Designing a minibinder against a bacterial DUF1540 domain-containing protein

Our target is this DUF1540 domain-containing protein: MPALVCSAQNCVYNNAMYCSRGDIEIGGQDAKVCQDTCCQSFEERKRDSAKSSMGSPSFHADIKCEAVHCKYNENCACHAEHVDVSGAAACCCDETECVTFDEER

We start from this 84-residue helical binder: DRIMEKIRKLIESIENEEEIEEFLKSDDFDEIVEKIIELASKREILKEMSEIMNEVYKEYGIHYAAFLSAILAEVELRMKERAR

The predicted pose of the binder on its target:
Amino acid sequence: MPALVCSAQNCVYNNAMYCSRGDIEIGGQDAKVCQDTCCQSFEERKRDSAKSSMGSPSFHADIKCEAVHCKYNENCACHAEHVDVSGAAACCCDETECVTFDEER
Amino acid sequence: DRIMEKIRKLIESIENEEEIEEFLKSDDFDEIVEKIIELASKREILKEMSEIMNEVYKEYGIHYAAFLSAILAEVELRMKERAR
């Protein structure tokens, strides 16, 4: 299970740059660069409960990944040791990205 | 540099996420963020920081990566707001 750090602080699952999900899904089936990927598990904090996180944070997650061109992708699962998801100003999943993505054919 | 040494000592003392949350609320965090904004404005180093974070995680562990991620995220937000 990769280590996961995420700066998408507007996500309800984000807690001090850690994710409270035990699993996430990265989209970007035809991604060629990091910007073409996204965290499909992102859910925006928009209400008065924006400072509440859902669940307990975890340092590792099962990561499903549609970005089949990434060198860490094996059978639609991520096998990297560390995954960094960015999106400090993200308001939707498309504004997040997996920065660890590396297209090496 | 005295700031870099203070950051290193802080990271070495942190063993859990609750200490990270306290750091994110501290005046030290705000000061570090402003210093990085000043330096980044002189050099375009932010473009490569995410690649550097993978290496930092491997060498120093997840708490160090989380600290750098928090710092860079706030730098990004403040720089975007100043540009608008």

The site on the target combines strand residues, including Val5, His82 and Asp84, with loops carrying Met17, Tyr18, Phe59, Ser86 to Ala89 and Val99, and a helix bearing Gln35. Nothing here has been assayed: every structure and every effect on binding is a model's prediction. The starting binder, our first running best, cannot be placed on the target with confidence.

Variant 1. A65S yields a binder that is predicted to grip the target more firmly than the starting design. The binder now has a defined pose, in which Ser65, on helix 5, rests against the target's His82 and hydrogen-bonds to it. Alanine has no hydroxyl to offer, so this bond plausibly helps fix the helix in place. We keep it.

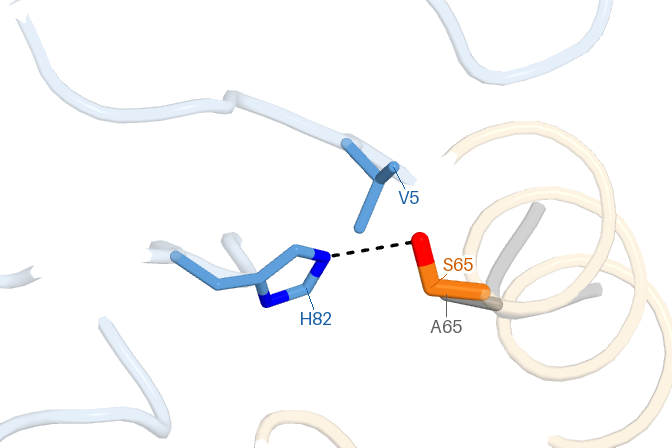
A65S beside the target's Val5 and His82, with the old side chain gray, the new one orange and target residues blue. Each close-up shows one of several predicted models, with close polar atoms joined by dashes; a bond that most other predictions lack is treated as absent in the text.

Variant 2. If we introduce E17N/S65A/A70E, we see looser predicted binding, and the pose becomes uncertain again. The binder loses its serine bond to His82, and Ala70, which lay against the target's Met17, becomes a larger, charged residue. Either could be responsible, and we cannot exclude position 17, although it had no stable contact.

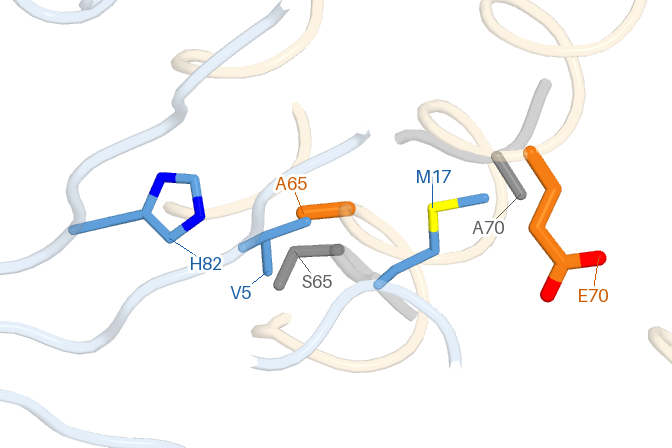
S65A and A70E with the target's Val5, Met17 and His82.

Variant 3. Following K25N/A70S, the modelled complex is more stable. Ser70 stays small and leans on the target's Met17 just as alanine did, while position 25, on helix 2, makes no lasting contact before or after. The contacts do not explain the gain. Both substitutions carry forward.

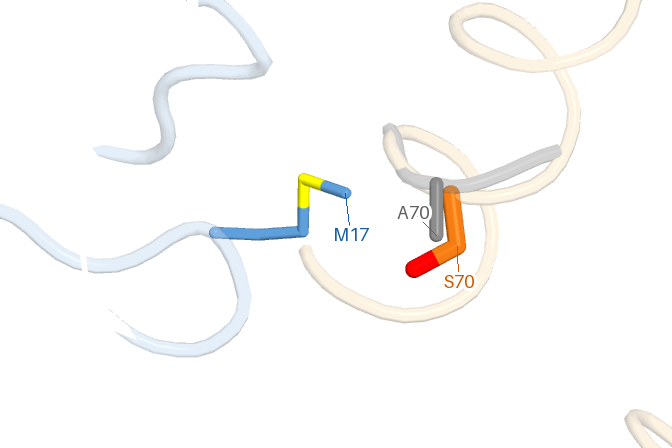
A70S next to the target's Met17.

Variant 4. It would seem that E15K/N54Q/L72K leaves predicted affinity higher. The binder's Leu72 had no regular partner, but Lys72 forms a salt bridge with the target's Asp84 and a hydrogen bond to Ser86, which the binder's Glu76 now also bonds to. Gln54 settles against His82, which the shorter asparagine only grazed; loop position 15 stays out of contact. Pairing a positive charge with Asp84 is an attractive explanation, though not one tested alone. This becomes the running best.

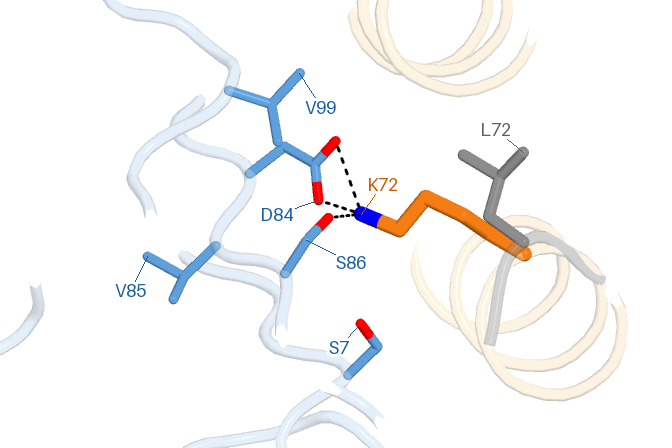
L72K among the target's Ser7, Asp84, Val85, Ser86 and Val99.

Variant 5. Consider K47E/Y57R/I62V, which is predicted to worsen binding greatly, leaving no reliable pose. In the running best, Lys47 bonds to the target's backbone at Val99 and Phe101, Tyr57 lies on Ala3 and His82, and Ile62 nestles against Val5, Tyr18 and Phe59. Trading an aromatic ring for a charge and shortening a hydrophobic side chain may undo that packing, but this variant cannot separate the three substitutions.

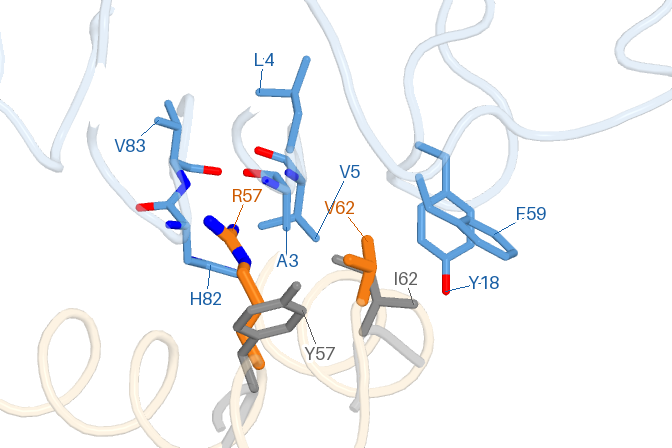
I62V and Y57R, laid onto the earlier design's pose, near the target's Ala3, Val5, Tyr18, Phe59 and His82.

Variant 6. In this binder, K47E/S69A boosts predicted binding. Glu47, on helix 4, gives up lysine's backbone bonds and only brushes the target's Val99. Ala69 keeps serine's contact with Met17 but leaves Val5, which the binder's Met53 now reaches. The binder's Glu76 swaps its bond to Ser86 for packing on Gly87. The helices may be seating a little differently, and we adopt both substitutions. Since K47E is tolerated here, variant 5 more likely suffered at position 57 or 62.

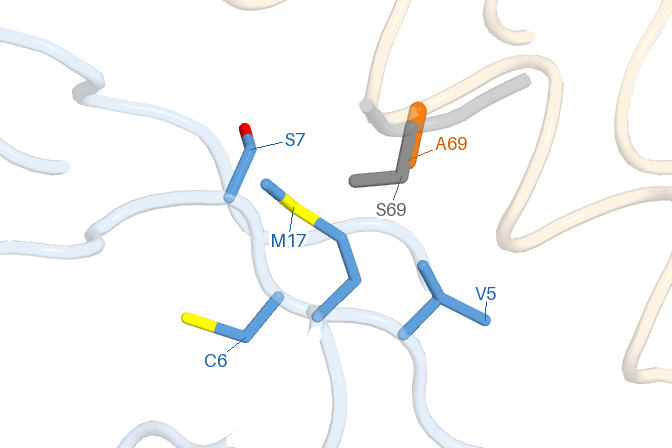
S69A with the target's Val5, Cys6, Ser7 and Met17.

Variant 7. E47K yields a binder that, compared to the running best, is expected to grip the target far less firmly. Lysine regains its hydrogen bonds to the backbone of the target's Val99 and Phe101, so the contacts alone would suggest the opposite. This single reversal shows that glutamate is favored here, without showing why. Added hydrogen bonds need not mean a better design.

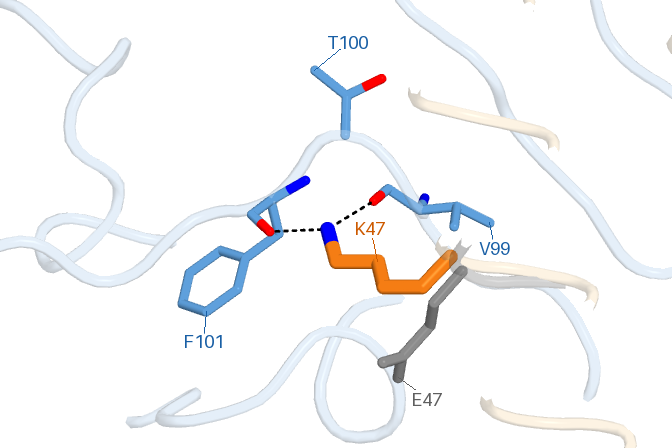
E47K beside the target's Val99, Thr100 and Phe101.

Variant 8. If we introduce E47K/S50A, the model gives us much looser binding. Lys47 makes the same backbone bonds. Ser50, also on helix 4, was touching and hydrogen-bonding to the target's Asp84; alanine keeps only the contact with Val99. The binder's Arg43 also comes away from Gln35. E47K alone is already very costly, so we cannot judge alanine's share from this.

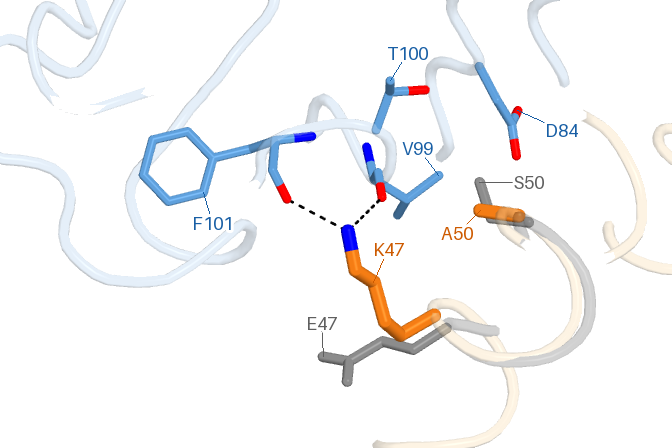
S50A and E47K with the target's Asp84, Val99, Thr100 and Phe101.

Variant 9. Following S50A alone, the complex is predicted to be less stable. The bond to the target's Asp84 disappears, and the binder's Met53 loses touch with Val5. We can infer that the serine hydroxyl matters, probably by giving a carboxylate at the interface a polar partner.

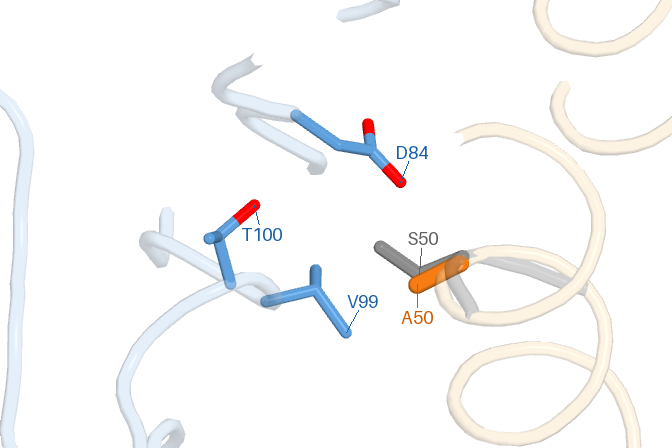
S50A near the target's Asp84, Val99 and Thr100.

Variant 10. It would seem that A69L leaves computed affinity lower. Leucine spreads from the target's Met17 onto Val5, Cys6 and Ser7. Elsewhere, the binder's Gln54 bonds to Tyr72, Lys58 pairs with Glu81, and Ile62 reaches Ala3. But its Arg43 loses both Gln35 and a salt bridge with Glu97, and Ser50 loses its bond to Asp84. The extra bulk probably tilts the binder, giving up contacts worth more than those it gains.

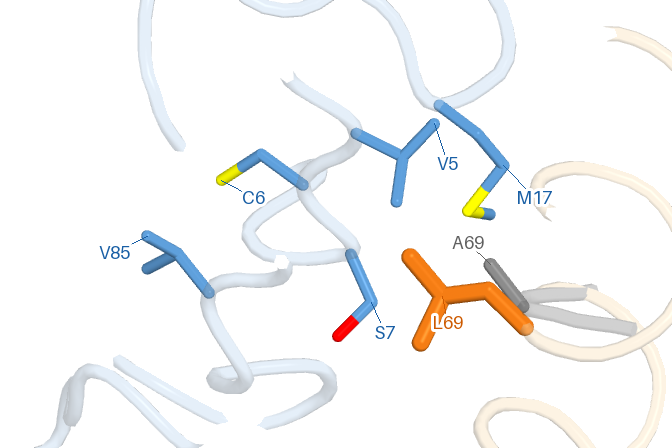
A69L among the target's Val5, Cys6, Ser7, Met17 and Val85.

Variant 11. Consider E47K/E51K, which in the model worsens binding sharply. Lys47 again reaches the target's backbone at Val99 and Phe101, while position 51 has no persistent partner with either charge. Lysine at 47 could account for the loss, and another positive charge a helical turn away does not rescue it.

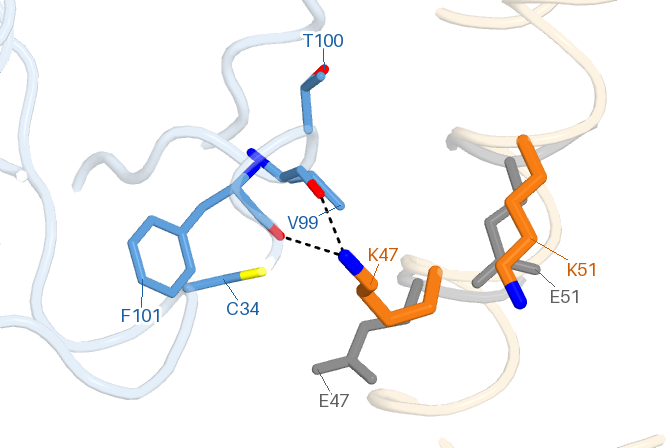
E47K and E51K with the target's Cys34, Val99, Thr100 and Phe101.

Variant 12. In this binder, S50A/I52A greatly reduces predicted binding. Ala50 again forfeits the bond to the target's Asp84, but the loss exceeds that of S50A alone. Position 52 does not engage the target, so the isoleucine may instead support the binder's own helical packing.

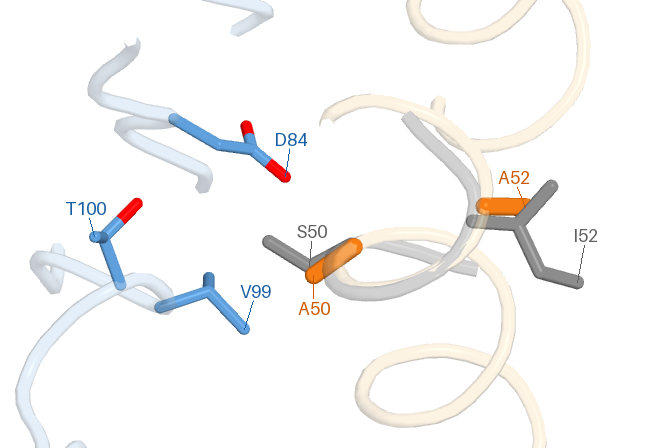
S50A and I52A with the target's Asp84, Val99 and Thr100.

Variant 13. D28E yields a binder whose predicted grip is less firm than that of the running best. This helix 3 position keeps its charge and stays clear of the target, so the interface offers no explanation.

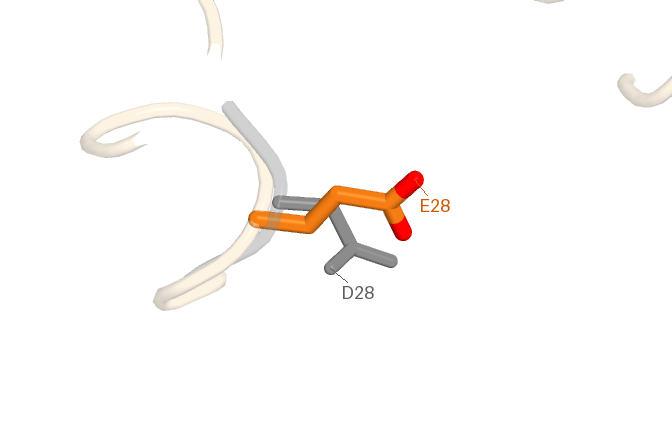
D28E, with no target residue close enough to draw.

Variant 14. If we introduce I20M/E47K/E48I, we can expect looser binding. Lys47 makes its familiar backbone bonds and also touches the target's Cys34, while the binder's Lys72 loses its bond to Ser86. Positions 20 and 48 stay out of contact. The loss is milder than with E47K alone, but we cannot say which companion softens it.

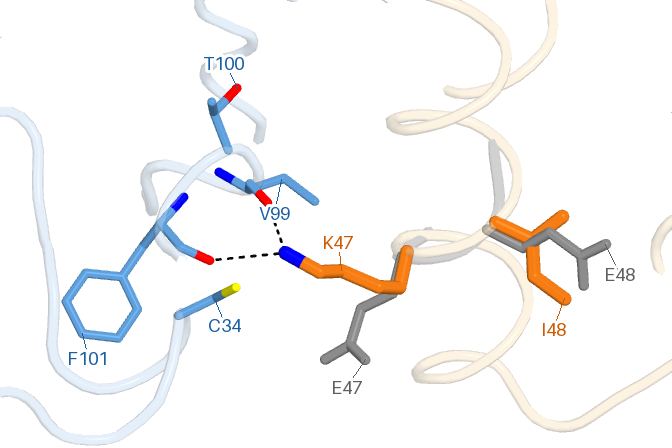
E47K and E48I with the target's Cys34, Val99, Thr100 and Phe101.

Variant 15. Following F29K, the computed complex is less stable. Neither side chain holds on to the target. Replacing an aromatic ring with a charge may disturb how helix 3 packs within the binder.

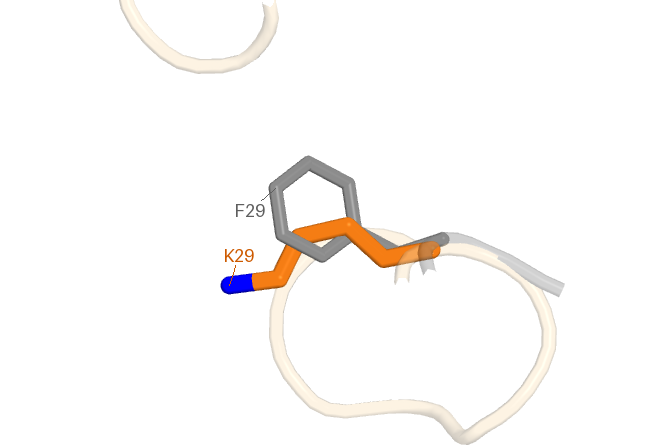
F29K, with no target residue near enough to show.

Variant 16. It would seem that I7V/D30R/S41G leaves predicted affinity far lower. None of these positions, in helix 1, helix 3 and a loop, contacts the target consistently. The binder's Ile62 gains Ala3 and its Lys72 loses the bond to Ser86, which hardly explains so large a drop. A smaller hydrophobic residue, a reversed charge or a more flexible loop might unsettle the fold.

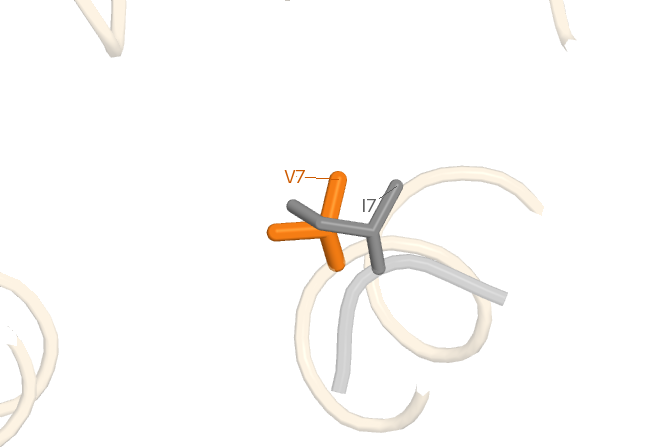
I7V, with no target residue within drawing range.

The best design overall is variant 6, carrying E15K/K25N/K47E/N54Q/A65S/S69A/A70S/L72K. It has a confident modelled interface and is predicted to bind far better than the start.

Here is its sequence: DRIMEKIRKLIESIKNEEEIEEFLNSDDFDEIVEKIIELASKREILEEMSEIMQEVYKEYGIHYSAFLASIKAEVELRMKERAR

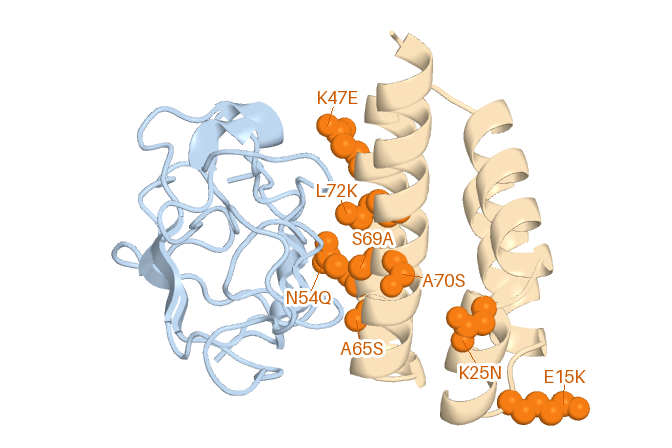
The whole final complex, with the target pale blue, the binder pale orange and side chains that differ from the start as orange spheres.

So what does this target want? The predictions favor an interface carried by binder helices 4 and 5, with polar partners for the target's His82 and Asp84: serine at 65 for the histidine, and serine at 50 and lysine at 72 for the aspartate. The two serines have support from single substitutions. Around them, the binder's Met53, Tyr57, Ile62 and Ala66 provide hydrophobic packing across the target's Ala3, Val5, Tyr18 and Phe59, and His63 bonds to Tyr18. At the edges, the binder's Arg43 pairs with Glu97, while Glu76, Leu77 and Lys80 cover the target's loop from Gly87 to Ala89.

The predictions also favor small residues at binder positions 69 and 70, facing the target's Met17, and glutamate at 47. They argue against lysine at 47 and leucine at 69, despite the added contacts, and against removing the hydroxyl at 50. They also suggest preserving binder residues such as Asp28, Phe29 and Ile52, which appear to matter without engaging the target.